The target was a bacterial protein containing an alpha-2-macroglobulin MG10 domain, from Prevotellaceae; the sequence shown may be just one domain of it. Its binding site combined a face of beta strands with neighboring loops. The binder was a nanobody, and both chains are numbered sequentially, without an antibody numbering scheme. Nothing here was made or assayed, and all structures and binding effects are predictions.

Target sequence: MRRVIVPAESQGRGKAQAKVGEKVKVTLIITADRDYDFVKIVDKRAACLEPVNQLSGYQWGMECYVSPKDNTTNFYFNRLSKGKHFVEMEYYVDRKGDYQSGSCTAECTYSPEFGGRTEAYKMTVNN

Starting nanobody: QVQLVESGGGLVQAGGSLRLSCAASGATSSLKVMTWFRQAPGKEREFVAAVLLRNGVTTYLPSVKGRFTISRDNAKNTVYLQMSSLKPEDTAVYYCGGKTSLRGIDGGDPDYWGQGTQVTVSS

A model of the two together, with the target as the first chain:
């Protein structure tokens, strides 16, 4: 699983730069080696990122339920088919400073061998 | 209704380069991902690369990573596949695909297909 922040996306692991009030997009790339049911992804986002859409709901284009929480954004798949998937979430950057995210983790309750995680990213937010 | 037209295929020596183009027309605002697949004679169609149109994030078949680059030009509704360090095993018909979903990008079932363009790599 990869996590990429745009416009701050770079090759390899870089420090993201953003301005207060900017919209940024977080993209996850998930590769499943077979079909899985009931997959949960927990993205521990940087504290400066506030979801553009605060409401939980099903996202047609990703075919998953998205649940923004205070410190995380959670994605729930009834089924994650074999293959590659994009998952994306959009945020406002709401405070200047230096921030570090948690990891993003993927798990499947009924298939404990399924799993994945990302490294944390760092963000510098300026006015 | 989206129409996809590939171009840029041809005959090239091993080690050479080609750039494929895929021009999209019609109701292109519904597209979220554009992909390249390829099919060699007697083989199943194989995922090559995908780009998320909204932000340019890409993913690749492992065997082409580092040699091929997918890119987009949203102003022209066009996606490119820059192929470098070509090998005879890259010989195939290359197909452009368009998807309205972010799921199953490499599954071989995009919502729209182009007609394909032949790439032949000679030794």
């Amino acid at each position: 699983m990869r996590r990429v922040i745009v416009p701050a996306e770079s090759q390899g692991r870089g420090k993201a730069q953003a301005k207060v009030g900017e919209k940024v997009k977080v993209t996850l790339i998930i590769t499943a080696d077979r079909d899985y049911d009931f997959v949960k992804i927990v993205d521990k986002r940087a504290a400066c990122l506030e979801p553009v859409n605060q409401l939980s709901g099903y996202q047609w284009g990703m075919e998953c339920y998205v649940s923004p929480k205070d410190n995380t954004t959670n994605f729930y798949f009834n089924r994650l088919s074999k293959g590659k998937h994009f998952v994306e979430m959009e945020y406002y950057v709401d405070r200047k400073g230096d921030y570090q995210s948690g990891s993003c983790t993927a798990e499947c309750t009924y298939s404990p061998e399924f799993g994945g995680r990302t490294e944390a990213y760092k963000m510098t937010v300026n006015n | 209704q989206v129409q996809l037209v590939e171009s840029g295929g041809g005959l090239v020596q091993a080690g050479g380069s080609l750039r494929l183009s895929c021009a999209a027309s019609g109701a292109t605002s519904s597209l979220k991902v554009m992909t390249w697949f390829r099919q060699a004679p007697g083989k199943e169609r194989e995922f090559v690369a995908a780009v998320l149109l909204r932000n340019g994030v890409t993913t690749y078949l492992p065997s082409v990573k580092g040699r091929f680059t997918i890119s987009r030009d949203n102003a022209k509704n066009t996606v490119y596949l820059q192929m470098s360090s070509l090998k005879p095993e890259d010989t195939a018909v290359y197909y452009c695909g368009g998807k309205t979903s972010l799921r199953g990008i490499d599954g071989g079932d995009p919502d729209y297909w182009g007609q394909g363009t032949q790439v032949t790599v000679s030794s």

At the outset, the binder's CDR3 loop paired its backbone with target Gly61, Lys84 and Phe86, while CDR2 lay across the strands bearing target Val4, Thr27 and Ile29.

## Variant 1: position 103

Given R103F, predicted binding dropped sharply. In CDR3, Arg103 had formed a salt bridge with target Glu63 and hydrogen bonds to the backbone of target Met62, Glu63 and Arg79. The variant could not be docked reliably, probably because a phenyl ring supplies none of these polar interactions.

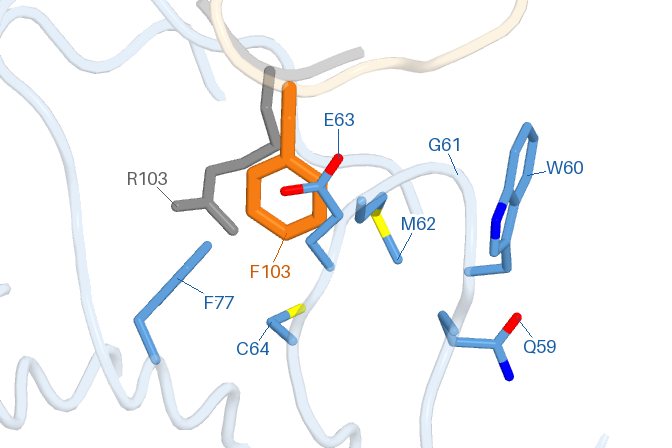
R103F is overlaid on the earlier pose near target Met62, Glu63 and Phe77, with the old side chain gray, the new one orange and target residues blue. Throughout, dashed lines are the polar contacts of just the one model drawn; the text counts only contacts that most of the models share.

## Variant 2: positions 103, 106 and 107

With R103Y+D106E+G107Y, the binder was expected to bind less well than the starting design. It adopted another pose, with Tyr103 against target Gln59, Met62, Met89 and Glu90. Glu106 only grazed target Trp60, whereas Asp106 had held target Lys84, and Tyr107 hydrogen-bonded to target Asn53 and Gln59. No single mutation could be blamed.

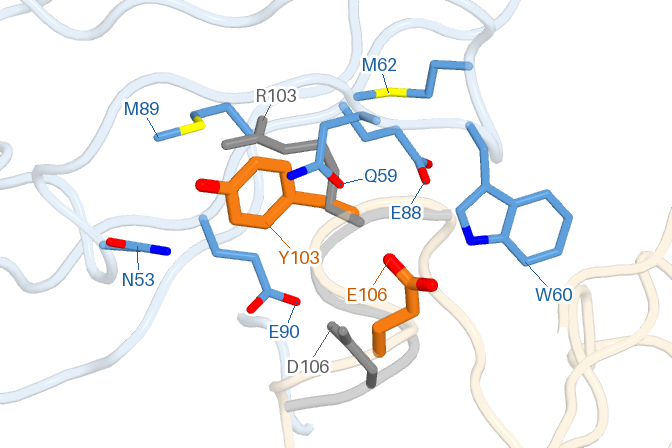
R103Y and D106E are shown near target Gln59, Trp60 and Met62, with the old binder overlaid on the new pose.

## Variant 3: position 52

L52I was predicted to be highly detrimental to binding. Both isomers rested on target Phe86 from CDR2. Nearby, binder Asn55 gained a hydrogen bond to target Glu88, but binder Arg54 and Val57 lost packing against target Lys25 and Ile29, respectively. Isoleucine branches closer to the backbone and may have nudged the loop.

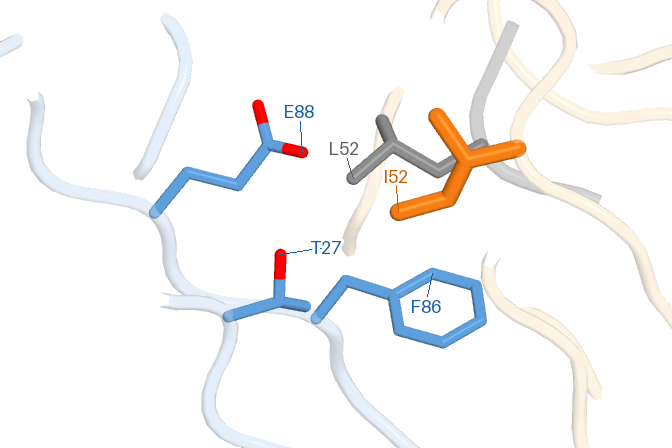
L52I is shown with target Thr27, Phe86 and Glu88.

## Variant 4: positions 103, 104 and 106

The binder with R103Y+G104N+D106E was expected to bind more avidly than the starting design. Tyr103 gave up the salt bridge but still packed against target Met62, Glu63, Phe77 and His85, and hydrogen-bonded to the backbone of target Arg79 and Ser81. Asn104 kept glycine's backbone bonds and added a side-chain bond to target Ser81. Glu106 stayed against target Gly83 and Lys84, without aspartate's hydrogen bond. Asn104 may have helped seat the tyrosine, although its contribution was not isolated. This variant became the current lead.

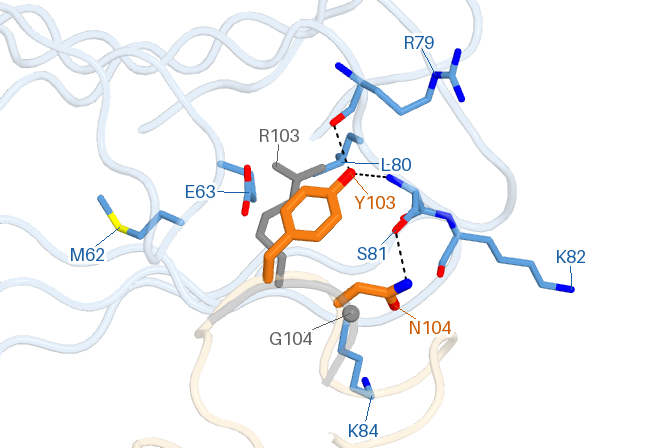
R103Y and G104N are shown with target Glu63, Arg79, Ser81 and Lys84.

## Variant 5: positions 103, 105 and 107

Carrying Y103N+I105E+G107A, the binder was predicted to be far weaker than the current lead. No dependable pose emerged. Asn103 lacked tyrosine's broad ring, and Glu105 put a charge where isoleucine had covered target Lys84 and Phe86. Either could have been costly; binder Gly107 had made only glancing contact.

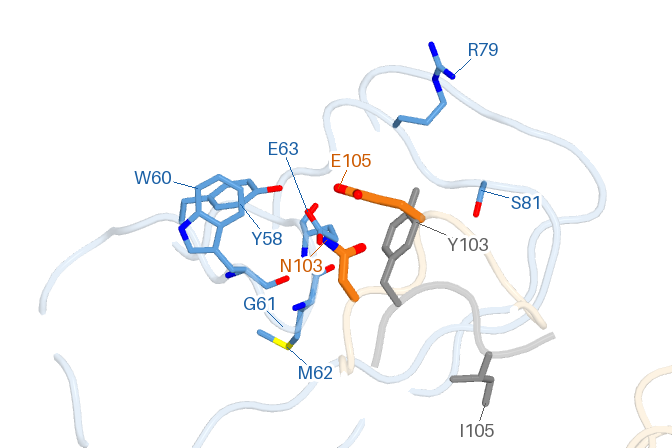
Y103N and I105E are overlaid on the earlier pose near target Met62, Glu63 and Arg79.

## Variant 6: positions 52, 54 and 55

Where L52K+R54Y+N55R was introduced, modelled affinity slipped. The pose changed, with Lys52 leaving target Phe86 for a salt bridge to target Glu63. Tyr54 and Arg55 found no stable partners, forfeiting the earlier salt bridge to target Glu88 and hydrogen bond to target Thr27. The new charge pair apparently did not compensate.

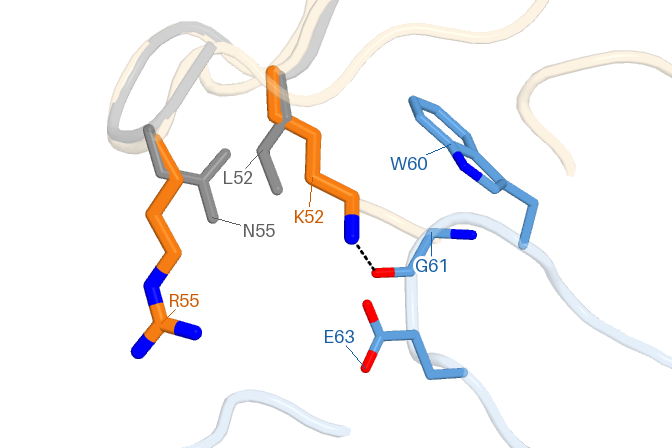
L52K and N55R are shown near target Trp60, Gly61 and Glu63, with the old binder overlaid on the new pose.

## Variant 7: position 103

Given Y103R, computed binding fell steeply. Tyrosine's contacts with target Phe77, Ser81 and His85 gave way to an uncertain placement of the binder. Arginine had fitted here alongside binder Gly104 and Asp106, so the preferred side chain seemed to depend on its neighbors.

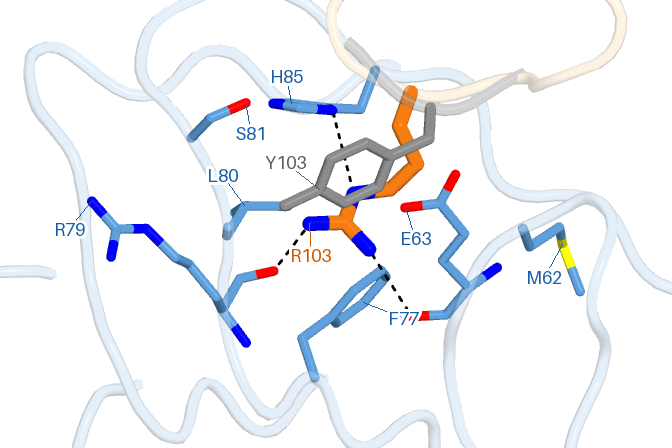
Y103R is shown with target Glu63, Phe77, Ser81 and His85.

## Variant 8: positions 52, 103 and 106

With L52E+Y103I+E106L, the binder was expected to bind much worse. The complex had no convincing arrangement. Glu52 replaced a hydrophobic partner of target Phe86 with a charge, Ile103 lacked tyrosine's reach and hydroxyl, and Leu106 removed an acid beside target Lys84. Their effects could not be separated.

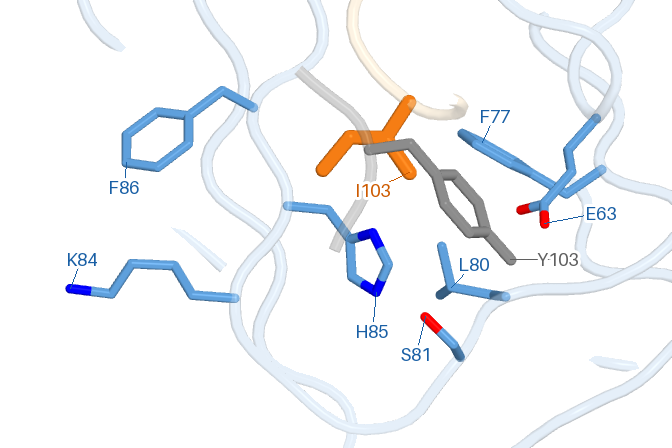
Y103I is shown with target Glu63, Phe77 and His85.

## Variant 9: positions 55, 58 and 100

N55T+T58A+T100K was predicted to benefit binding. In CDR2, Thr55 still touched target Val6 but lost asparagine's hydrogen bond to target Thr27. Ala58 kept the bond to target Arg2, which needed only the binder's backbone. Position 100 in CDR3 made no lasting contact before or after. These contacts did not explain the gain, but the variant became the current lead.

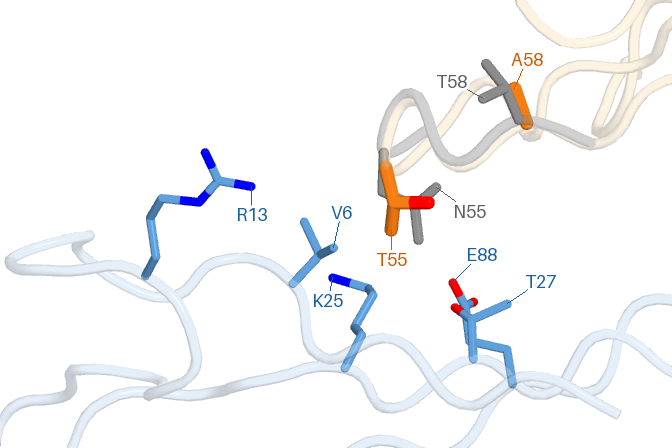
N55T and T58A are shown with target Val6, Lys25 and Thr27.

## Variant 10: positions 52, 105 and 107

The binder with L52V+I105G+G107D was expected to bind far less avidly than the current lead. Its position on the target was unresolved. Leu52 and Ile105 had both packed against target Phe86, and shrinking them plausibly left that ring poorly covered. The effect of Asp107, replacing a glycine that brushed target Lys82, was unclear.

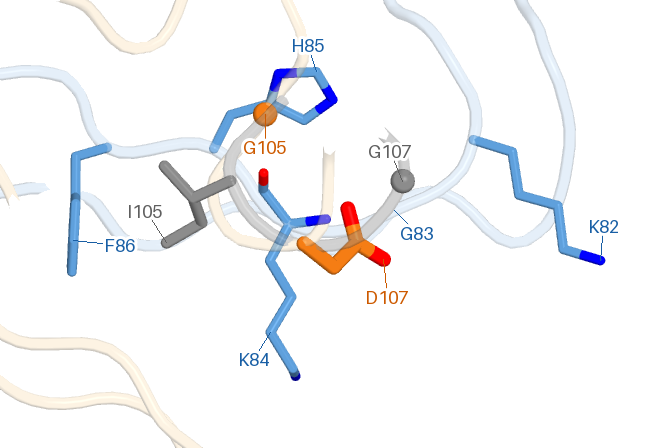
I105G and G107D are overlaid on the earlier pose near target Lys82, Lys84 and Phe86.

## Variant 11: positions 52, 102 and 106

Carrying L52F+L102R+E106R, the binder was predicted to be much weaker. Again, no reliable pose was found. Arg102 brought charge to a spot where leucine had packed against target Met62, Phe86 and Glu88. Phe52 added bulk beside target Phe86, and Arg106 may have been repelled by target Lys84.

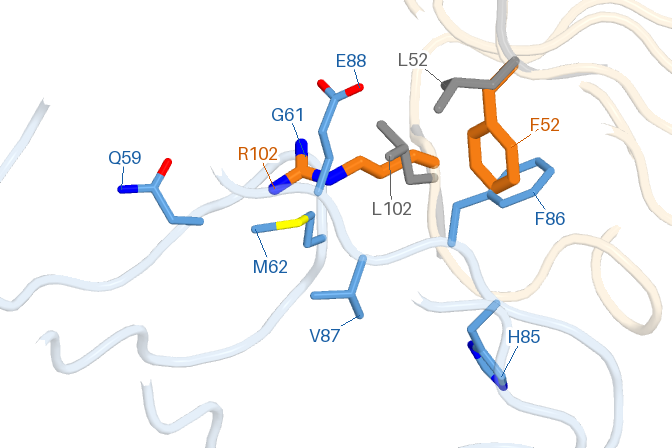
L102R and L52F are overlaid on the earlier pose near target Met62, Phe86 and Glu88.

## Variant 12: position 50

Where A50W was made, predicted affinity declined. Alanine in CDR2 had touched target Phe86, and tryptophan reached target Lys84 as well. However, binder Phe47, Thr59 and Asn104 lost packing against target Lys84, Phe86 and His85, respectively. The large indole appeared to crowd out its neighbors.

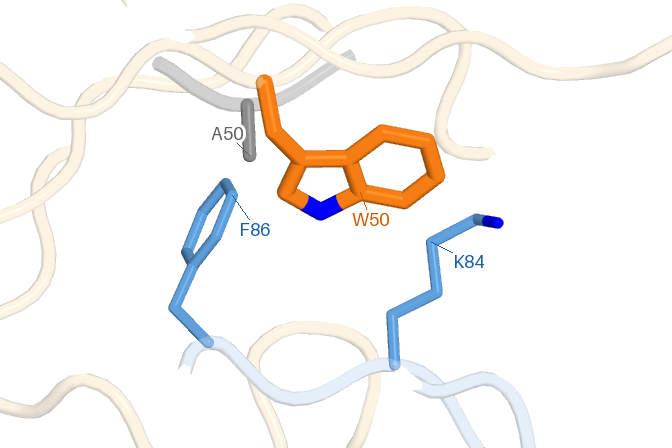
A50W is shown with target Lys84 and Phe86.

## Variant 13: position 54

Given R54W, modelled binding weakened. In the current lead, Arg54 sat near the like charge of target Lys25; tryptophan removed that pairing and packed against target Lys25 and Glu88. The contacts alone did not account for the loss, although arginine's attraction to the nearby target glutamates may have mattered.

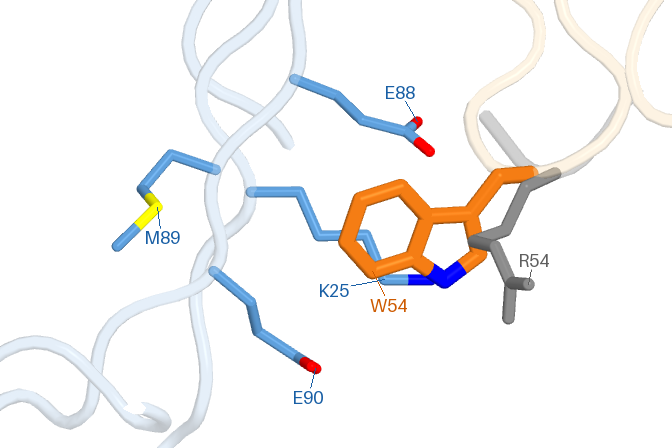
R54W is shown with target Lys25, Glu88 and Glu90.

## Variant 14: position 59

With T59S, the binder was expected to bind less well. This CDR2 threonine had packed against target Ile29, Lys84 and Phe86. Serine still touched Phe86 and hydrogen-bonded to Lys84, but lost Ile29, suggesting that threonine's methyl group was worth more than the polar bond.

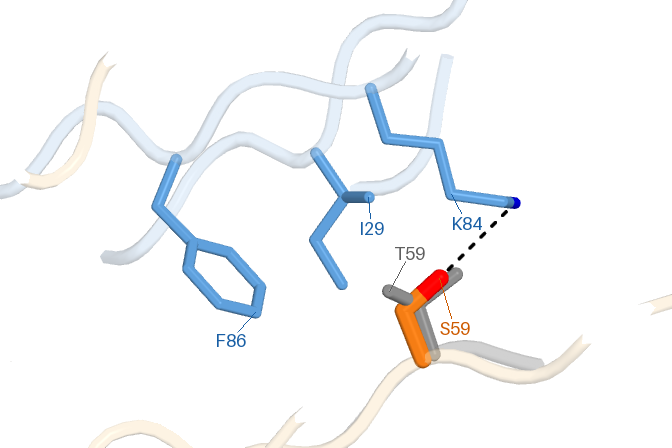
T59S is shown with target Ile29, Lys84 and Phe86.

## Variant 15: position 101

S101A was predicted to be about neutral for binding. The CDR3 serine's hydrogen bond to the backbone of target Gly61 became simple packing. Binder Tyr103 gained a backbone bond to the same glycine, perhaps offsetting the loss. Ser101 was retained.

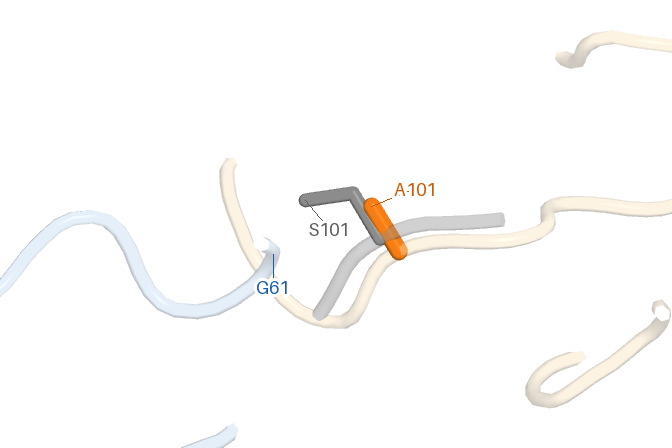
S101A is shown with target Gly61.

## Variant 16: position 101

The binder with S101Q was expected to bind about as avidly as the current lead. Glutamine likewise packed against target Gly61 in place of serine's hydrogen bond. Binder Tyr103 gained bonds to target Gly61 and Ser81 while losing touch with target Leu80. The position seemed tolerant of size, and the lead was unchanged.

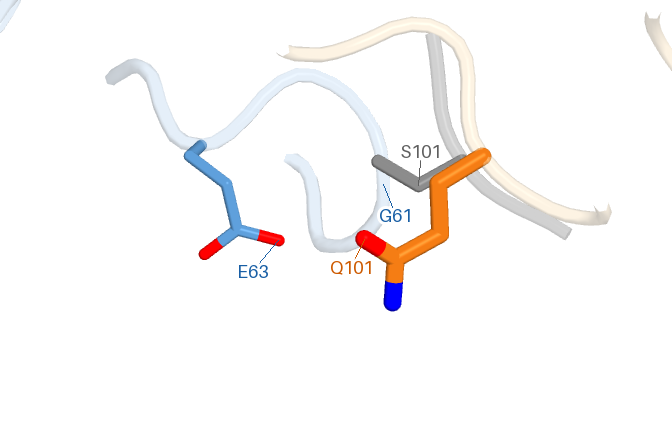
S101Q is shown with target Gly61 and Glu63.

## Variant 17: position 107

Carrying G107Y, the binder was predicted to be stronger than the current lead. Glycine had scarcely reached target Lys82, whereas tyrosine lay against target Lys82 and Gly83. Elsewhere, binder Arg54 gained a salt bridge to target Glu90, and binder Asn104 lost packing against target His85. The ring probably extended the interface along this loop. The same mutation had appeared in variant 2, but with different neighbors and another pose. Here it was kept.

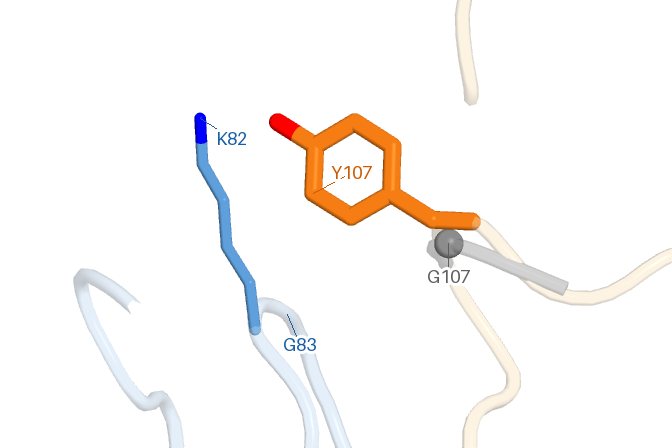
G107Y is shown with target Lys82 and Gly83.

## The resulting design

The best design was variant 17, which carried N55T+T58A+T100K+R103Y+G104N+D106E+G107Y. It was predicted to bind far better than the starting nanobody, through a confidently modelled interface.

Final nanobody: QVQLVESGGGLVQAGGSLRLSCAASGATSSLKVMTWFRQAPGKEREFVAAVLLRTGVATYLPSVKGRFTISRDNAKNTVYLQMSSLKPEDTAVYYCGGKKSLYNIEYGDPDYWGQGTQVTVSS

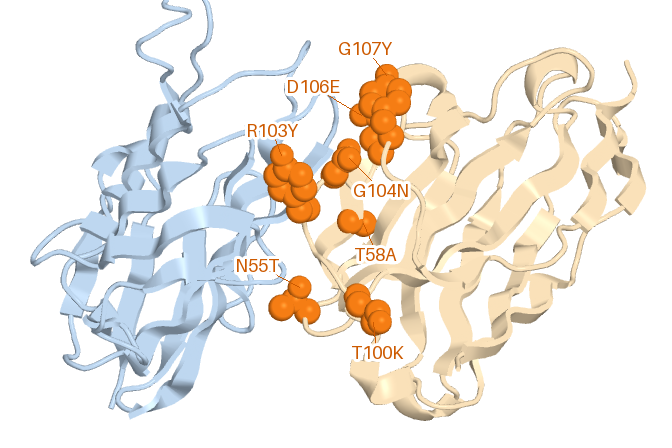
The whole final complex is shown with the target pale blue, the binder pale orange and the side chains that differ from the start as orange spheres.

The predictions favored a binder that paired its CDR3 backbone with target Gly61, Lys84 and Phe86 and enclosed the Phe86 ring with well-fitted side chains: Ala50, Leu52, Thr59, Leu102 and Ile105. Added bulk at position 50, altered branching at 52 and a missing methyl at 59 were each unfavorable. Combinations that placed charge at 52, 102 or 105 also fared poorly.

Binder position 103 appeared to need a long side chain able both to pack against target Met62, Phe77 and His85 and to hydrogen-bond to the target backbone. Tyrosine was preferred when accompanied by Asn104 and Glu106, and phenylalanine was disfavored in the starting loop. At the edges, the models favored the binder's Arg54 near target Glu88 and Glu90 and its Tyr107 over target Lys82 and Gly83, while position 101 accepted serine, alanine or glutamine.